# Fitting an antibody to a pectinesterase inhibitor domain

The surface this antibody covers is mostly helical. It lies on a pectinesterase inhibitor domain-containing protein from Brassica, where charged and polar side chains surround a phenylalanine and a methionine, with a polar loop alongside.

The target sequence: MALAISQAEKTAVFVDETAKKDPTLKASFTECHKAYLAVVADLKSANVKLKLSPDTAHYDVRASNDKIRRVAELVGTNSDTASTTLKEMTMQMEKLLDLAAGAADAVDDDDENIHRRV

The starting antibody Fv: VH: QVQLVQSGGEVKKPGASVKVSCKASGYTDDNDLISWVRQAPGQGLEWMGWILPSVEFTKYAQKVQGRVSMTIDTHTSTANMELRSLRSDDTAVYYCAKEPLISSGGTSSDYMDVWGQGTTVTVSS VL: DVVMTQSPLSLPVTLGQPASISCRSSQSLLDSNGNNYLSWFQQRPGQSPRRLIYKASNRDSGVPDRFSGSGSGTDFTLKISRVEAEDVGVYYCMQDRQLPYTFGGGTKVEIK

Folding the sequences together gives this model.
């Protein structure tokens, strides 16, 4: 969870700075920035919920997948270096979200199994 | 105004590791990619990968995936490339290069590369 | 991987005469926005590479106007309108349309 949040935060900063500096990318990267900020919010919410309401943490991690797919669509087939770099970071973020979803499911399942065993 | 100064040449045996440093002097933008490119004796250029310092995000060429690590020390403005399990065909001059990734206006005046002087790594038994 | 093929491998030229270097890619370097992601690099003897041309036809800052790039899709050309002694070296094309970035094999320019 912490690695995914940290990488999403850093990527959001990169995307925002790119949008401000490159007029040809401003429209697409502004929308990518909004998507990455939403991912950060979802993952921070999931991280809190793992302690307080584990059954809902999984939902927040999965909600981020749609936002990541939107980033992939927004950069599309662009081949400039900044779009290529964002595309690669976004593919890695997708893998981190899959790992985080698996971890959230394991925490929820472990709590249920422990209560049933007692 | 940016200059990239690389560490000195090294002689290594097969199976060893090498770490090449690349220090930036002058103002640098953490959103500029630092690429690593090597050149075997009498051969052409081969892209090895890059790091985006602001995110510490790396992408490696498949041929070196699993043997290479690219890192950045933002305190010293120093990029490092470590190549492990060296083979004789890793003998090359290793270059770091910095390219503006984010540029005002996106014009030709915003696109200028800066290369380090190169570091010769010799792998021999 | 995108294969980049340069020709000729060696190009002896007479000072003051034009020179032309060809680069061919195994896949189109043209994107949906009309950009060709092809760069040309110069490496003078004993020196690091230097980019001359990006996006097929745009000169980098400080590159003399005797250097020009042209082409689209899979076929690209670097031209030197009037070769000077300082132009001796090896010239590489590189594609940056997709990872991994790949270079051509190089063209050695020499003065006859």
């Amino acid at each position: 969870m912490a690695l995914a949040i940290s990488q999403a935060e850093k990527t959001a900063v990169f995307v925002d700075e790119t949008a401000k500096k490159d007029p040809t990318l401003k429209a697409s990267f502004t929308e990518c920035h909004k998507a990455y900020l939403a991912v950060v919010a979802d993952l921070k919410s999931a991280n809190v919920k793992l302690k307080l309401s584990p059954d809902t943490a999984h939902y927040d991690v999965r909600a981020s997948n749609d936002k990541i797919r939107r980033v992939a669509e927004l950069v599309g087939t662009n081949s400039d270096t900044a779009s290529t770099t964002l595309k690669e970071m976004t593919m890695q973020m997708e893998k981190l979200l899959d790992l985080a979803a698996g971890a959230a499911d394991a925490v929820d399942d472990d709590d249920e199994n422990i209560h049933r065993r007692v | 105004q940016v200059q990239l100064v690389q560490s000195g040449g090294e002689v290594k045996k097969p199976g060893a590791s090498v770490k090449v440093s690349c220090k930036a002097s002058g103002y640098t933008d953490d959103n500029d990619l630092i690429s690593w490119v090597r050149q075997a004796p009498g051969q052409g250029l081969e892209w090895m990968g890059w790091i985006l310092p602001s995110v510490e995000f790396t992408k490696y060429a498949q041929k070196v995936q699993g043997r290479v690590s690219m890192t950045i020390d933002t305190h010293t403005s120093t990029a490092n490339m470590e190549l492990r399990s060296l083979r004789s065909d890793d003998t090359a001059v290793y270059y770091c290069a910095k390219e503006p990734l984010i540029s005002s206006g996106g014009t030709s005046s915003d696109y200028m590369d800066v290369w380090g002087q190169g570091t010769t790594v010799t792998v021999s038994s | 991987d995108v294969v980049m093929t340069q020709s000729p491998l060696s190009l002896p030229v007479t000072l003051g005469q034009p020179a032309s270097i060809s680069c061919r890619s195994s896949q189109s370097l043209l994107d949906s926005n009309g950009n060709n992601y092809l760069s040309w690099f110069q490496q003078r003897p004993g020196q690091s590479p230097r980019r001359l041309i990006y996006k097929a036809s745009n000169r980098d800052s400080g590159v003399p106007d005797r250097f020009s790039g042209s082409g689209s899709g899979t076929d690209f050309t670097l031209k030197i309108s009037r070769v000077e002694a300082e132009d001796v070296g090896v010239y590489y094309c590189m594609q940056d349309r997709q990872l991994p970035y790949t270079f051509g094999g190089g063209t050695k320019v020499e003065i006859k």

Antibody residues carry H: for the heavy chain or L: for the light chain, and target residues have no prefix. Numbering is sequential along each chain and follows no antibody scheme. All structures and effects on binding come from computer modelling, not from measurement.

## The Ser79 loop and its neighboring helix

What does L:Y37E/L:Y101L, in CDR-L1 and CDR-L3, do to the starting design?

Result: Predicted affinity decreases sharply. L:Tyr37 originally rests against Ser79 and Asp80 and hydrogen-bonds to the Asp80 backbone, while L:Tyr101 only grazes Thr81 and Thr84. The candidate has no reliable pose. A glutamate beside Asp80 plausibly trades ring packing for charge repulsion, though either mutation could contribute.

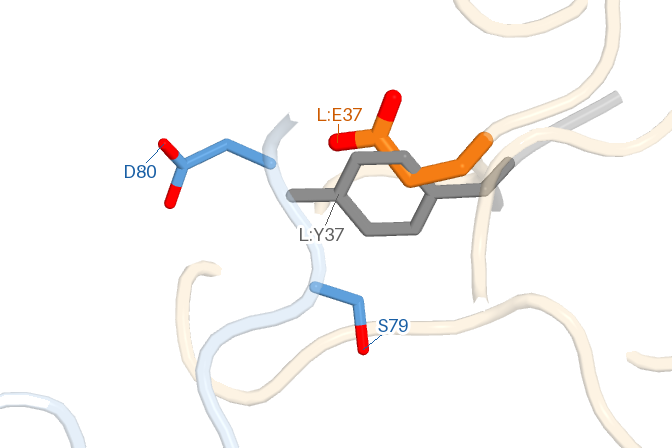
L:Y37E near Ser79 and Asp80, laid onto the earlier pose, with the old side chain gray, the new one orange and target residues blue. Only one of the repeated predictions is pictured each time, with dashes for its possible hydrogen bonds; some don't hold up in repeat predictions, and the text doesn't count them.

How does H:L101V/L:R97K, in CDR-H3 and CDR-L3, compare with the start?

Result: The predicted effect is positive, and this becomes the best design so far. H:Val101 keeps the leucine's packing on Phe14, Thr81 and Ala82 and adds a backbone-to-backbone hydrogen bond with Ala82. The shorter side chain may let the loop settle closer. L:Lys97 only brushes Ser79, losing the arginine's hydrogen bond. Both mutations carry forward, their separate effects unknown.

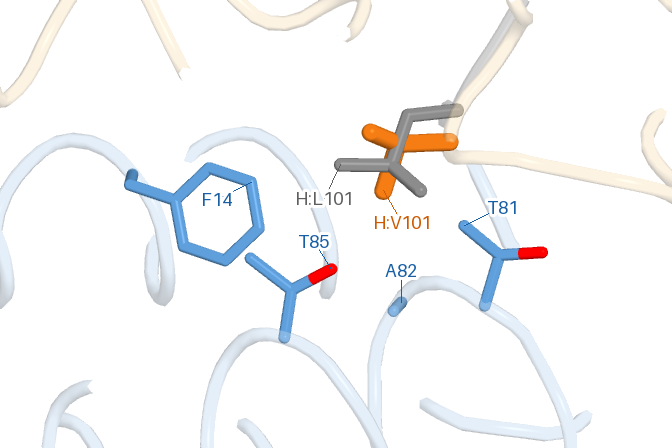
H:L101V with Phe14, Thr81, Ala82 and Thr85.

## The heavy-chain loops and their surroundings

What happens with H:V55G in CDR-H2?

Result: This single mutation is predicted to be strongly deleterious. H:Val55 packs against Lys10 and Met89, and with glycine the model cannot place the antibody confidently. Removing the side chain probably takes away a nonpolar contact and loosens the loop.

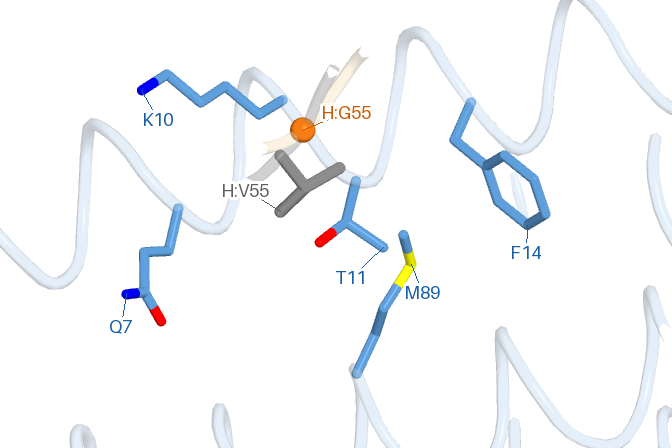
H:V55G with Gln7, Lys10, Thr11, Phe14 and Met89.

What about H:P100Y/L:Y37E, in CDR-H3 and CDR-L1?

Result: Predicted affinity decreases greatly. H:Pro100 makes little contact with Thr81 but may shape its loop, and L:Tyr37 holds Ser79 and Asp80. No dependable pose emerges. Both candidates containing L:Y37E fare badly, which casts suspicion on it without isolating it.

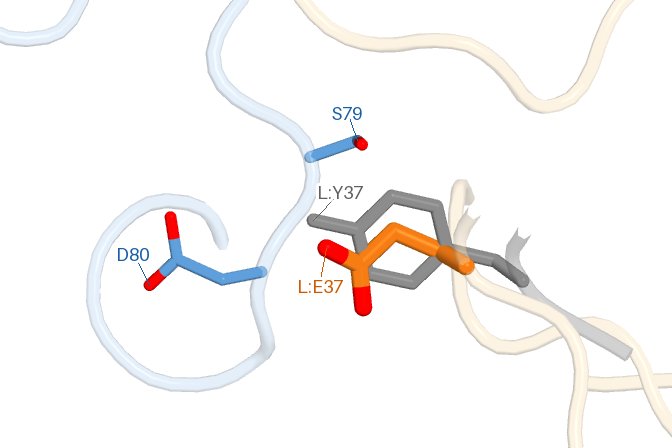
L:Y37E beside Ser79 and Asp80.

How does H:S54W/H:S104K, in CDR-H2 and CDR-H3, fare?

Result: The predicted effect is negative. H:Ser54 lightly touches Lys10 and Phe14, whereas tryptophan just reaches Edge residue Glu17. H:Ser104 grazes Pro23, and lysine finds no steady partner. Elsewhere, the H:Asp29–Lys21 salt bridge disappears, as does the packing of H:Asn31 on Phe14 and H:Leu52 on Met89. The added bulk may displace neighboring loops.

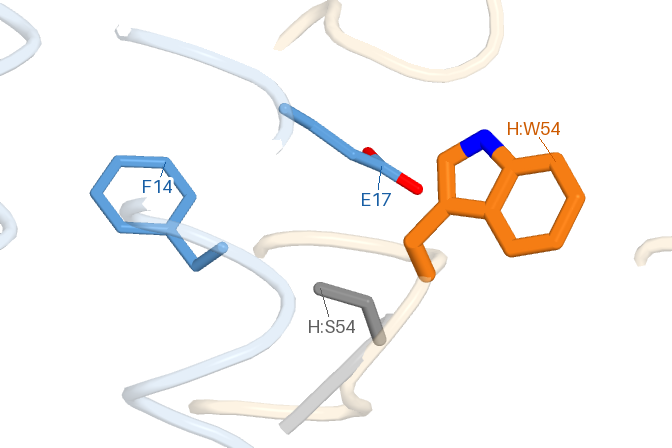
H:S54W with Phe14 and Glu17.

What comes of H:I102L/L:D31E, in CDR-H3 and CDR-L1?

Result: The pair is predicted to be highly deleterious. H:Ile102 lies against Thr18, Lys21 and Asp22, while L:Asp31 skims Ser79, and the candidate cannot be placed with confidence. Both mutations preserve chemical character, so branching or length may matter, but the contacts do not reveal which.

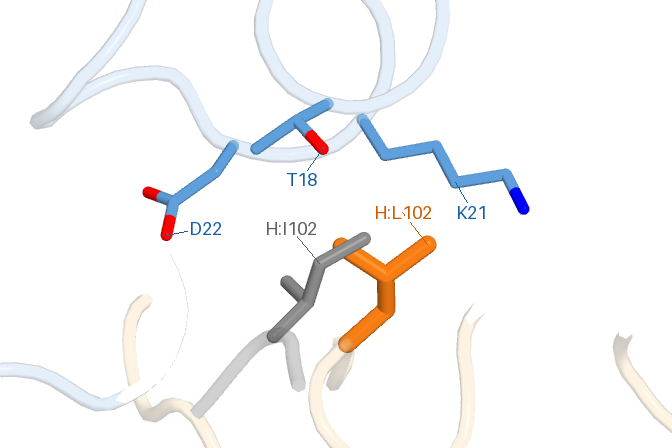
H:I102L laid onto the earlier pose, with Thr18, Lys21 and Asp22.

What does H:Y111G do in CDR-H3?

Result: Predicted affinity increases, and the mutation joins the best design so far. Neither tyrosine nor glycine contacts the target steadily, so the effect appears indirect. H:Glu99 now packs on Thr81 and H:Asp110 hydrogen-bonds to it, while L:Leu99 loses its packing on Thr84. Removing the ring may let CDR-H3 rearrange.

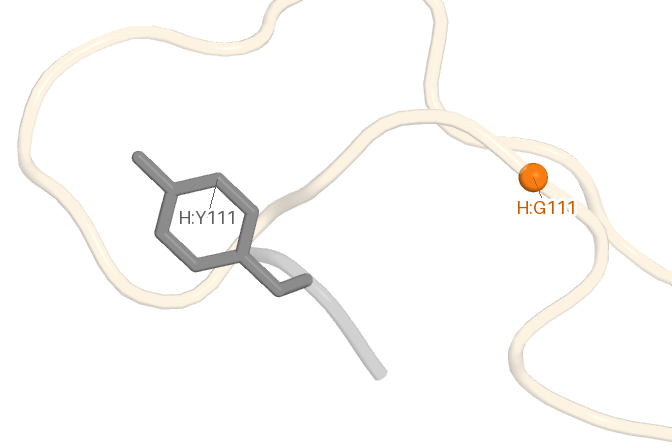
H:Y111G with the old binder laid onto the new pose and no target residue near enough to draw.

## The Phe14 patch and the light-chain rim

How about H:S54A/L:D31Y, in CDR-H2 and CDR-L1?

Result: The predicted effect is strongly negative. The original contacts are marginal, H:Ser54 with Lys10 and Phe14 and L:Asp31 with Ser79, yet the candidate yields no trustworthy pose. Tyrosine might crowd the target's loop, but these light contacts do not explain the loss.

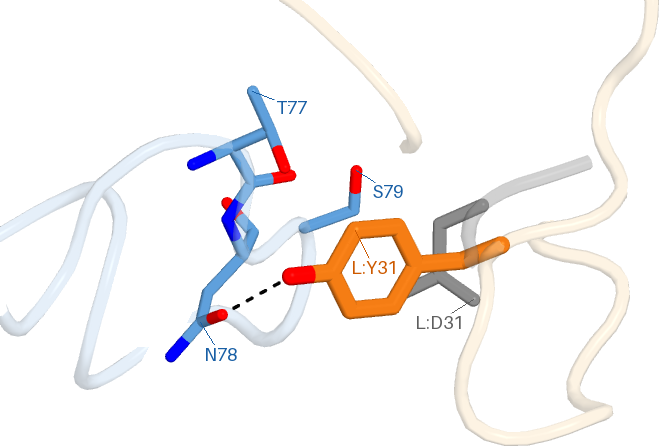
L:D31Y with Thr77, Asn78 and Ser79.

Where does H:L52F/H:G111Q, in CDR-H2 and CDR-H3, lead?

Result: It brings a large decrease in predicted affinity. H:Phe52 keeps the leucine's contacts with Phe14 and Met89 and adds Thr85, while position H:111 still has no steady partner. L:Lys97 gains a backbone hydrogen bond with Ser79. However, H:Asp29 loses its salt bridge to Lys21, H:Asn31 its packing on Phe14, and H:Trp50 its packing on Glu88. The larger ring may shift the fit, or glutamine may undo the freedom that glycine allows.

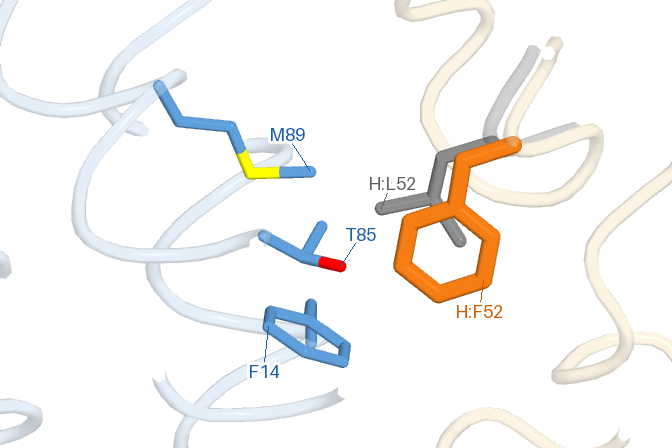
H:L52F with Phe14, Thr85 and Met89.

What is the effect of H:L33F/L:S32R, in CDR-H1 and CDR-L1?

Result: These mutations are predicted to be very deleterious together. H:Leu33 sits at the edge of contact with Thr81 and Thr85, as L:Ser32 does with Thr77. Both replacements are larger, and no confident placement survives. Crowding is possible, since a light contact need not mean spare room.

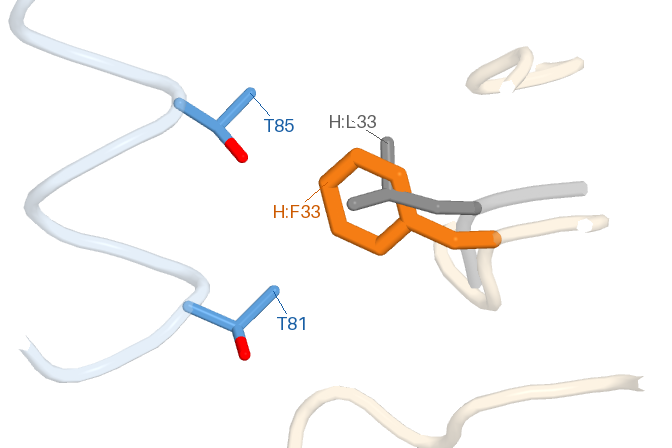
H:L33F beside Thr81 and Thr85.

## Around Thr81 and Lys10

What follows from H:E99Q/H:D110G, both in CDR-H3?

Result: The pair is predicted to be beneficial, and both enter the best design so far. H:Glu99 and H:Asp110 each hydrogen-bond to Thr81, and the glutamate also packs on it. Afterward, glutamine only grazes Thr81 and glycine has no steady contact, so the contacts do not explain the gain. Removing negative charge near Asp80 may relieve repulsion or the cost of burying carboxylates.

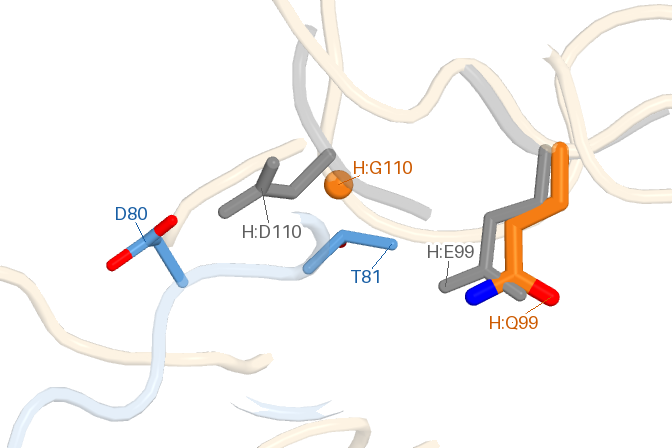
H:E99Q/H:D110G with Asp80 and Thr81.

How does H:Q99T/L:K97L, in CDR-H3 and CDR-L3, perform?

Result: Predicted affinity decreases steeply. Threonine, like glutamine, makes faint contact with Thr81. L:Lys97 by now packs on Ser79, whereas leucine only brushes Ser79 and Thr84. New packing of H:Ile102 on Thr18 and L:Asp31 on Ser79 does not compensate. A long, basic side chain may suit this polar loop better, although the threonine could also be responsible.

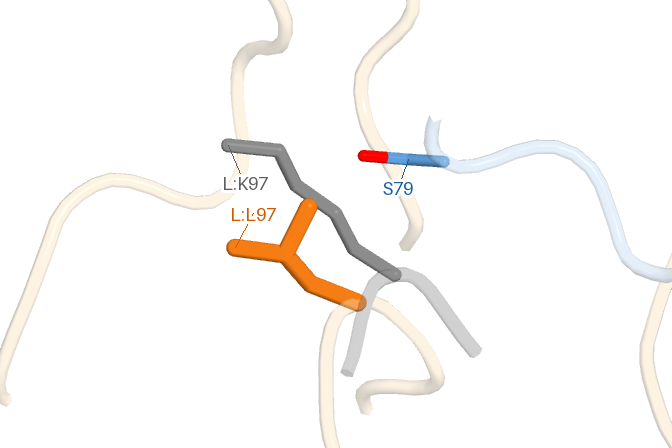
L:K97L beside Ser79.

What about H:L33T/H:V101E, in CDR-H1 and CDR-H3?

Result: The predicted effect is large and negative. H:Val101 nestles against Phe14, Thr81 and Ala82, with its backbone bonded to Ala82, and H:Leu33 skims Thr81 and Thr85. The candidate has no reliable pose. Glutamate would put a charge where leucine and valine both pack, a likely penalty that cannot be separated from H:L33T.

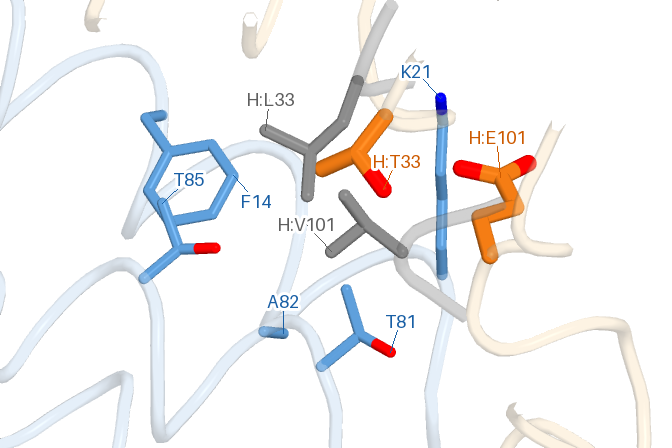
H:L33T/H:V101E with Phe14, Lys21, Thr81, Ala82 and Thr85.

What does H:E56I do in CDR-H2?

Result: On its own, it is predicted to be deleterious. H:Glu56 forms a salt bridge with Lys10, which isoleucine hardly reaches. A hydrogen bond appears between L:Asn33 and Asn78, but apparently does not make up for the lost charge pair.

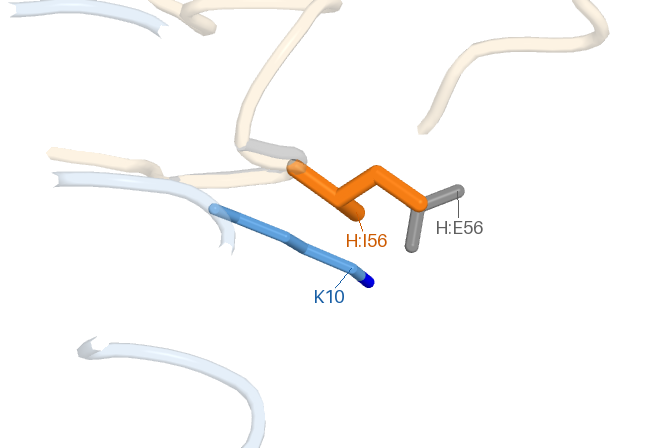
H:E56I beside Lys10.

## The whole interface

The best design overall carries H:E99Q/H:L101V/H:D110G/H:Y111G/L:R97K. Its predicted affinity is far higher than that of the start, and its interface is modelled confidently.

The final sequence: VH: QVQLVQSGGEVKKPGASVKVSCKASGYTDDNDLISWVRQAPGQGLEWMGWILPSVEFTKYAQKVQGRVSMTIDTHTSTANMELRSLRSDDTAVYYCAKQPVISSGGTSSGGMDVWGQGTTVTVSS VL: DVVMTQSPLSLPVTLGQPASISCRSSQSLLDSNGNNYLSWFQQRPGQSPRRLIYKASNRDSGVPDRFSGSGSGTDFTLKISRVEAEDVGVYYCMQDKQLPYTFGGGTKVEIK

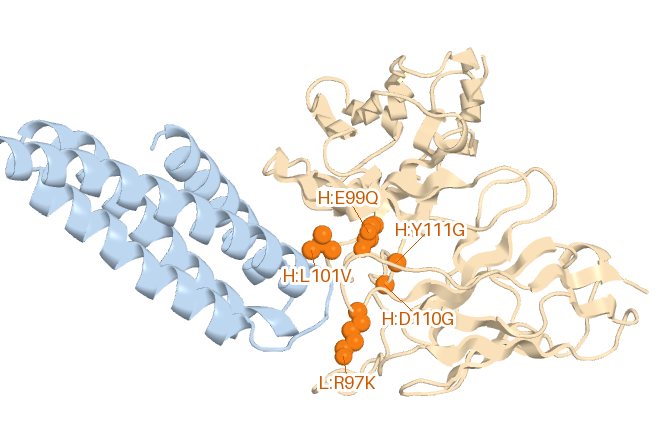
The final complex, with the target pale blue, the binder pale orange and side chains that differ from the start shown as orange spheres.

The predictions favor compact nonpolar side chains over Phe14 and Met89: H:Leu52, H:Val55 and H:Val101, the last also bonding to the Ala82 backbone. H:Trp50 covers Thr85 and Glu88, H:Phe57 covers Glu88, Met89 and Gln92, and L:Leu99 adds packing on Glu88. H:Ile102 lies against Lys21 and Asp22.

Around this core, the modelled interface pairs opposite charges: H:Glu56 with Lys10, H:Asp29 with Lys21, and H:Lys59 with Glu88. H:Asn31 packs on Phe14 and hydrogen-bonds to Glu17. At the Ser79 loop, the favored design keeps the ring and hydrogen bond of L:Tyr37 and the long, basic L:Lys97. In CDR-H3, the predictions prefer glycine to tyrosine at H:111, and uncharged H:Gln99 and H:Gly110 as a pair.

They argue most directly against stripping the side chain from H:Val55 or the charge from H:Glu56. More tentatively, because the evidence comes from paired mutations, they advise against acids at L:37 or H:101 and extra bulk at H:33, H:52, H:54, L:31 or L:32.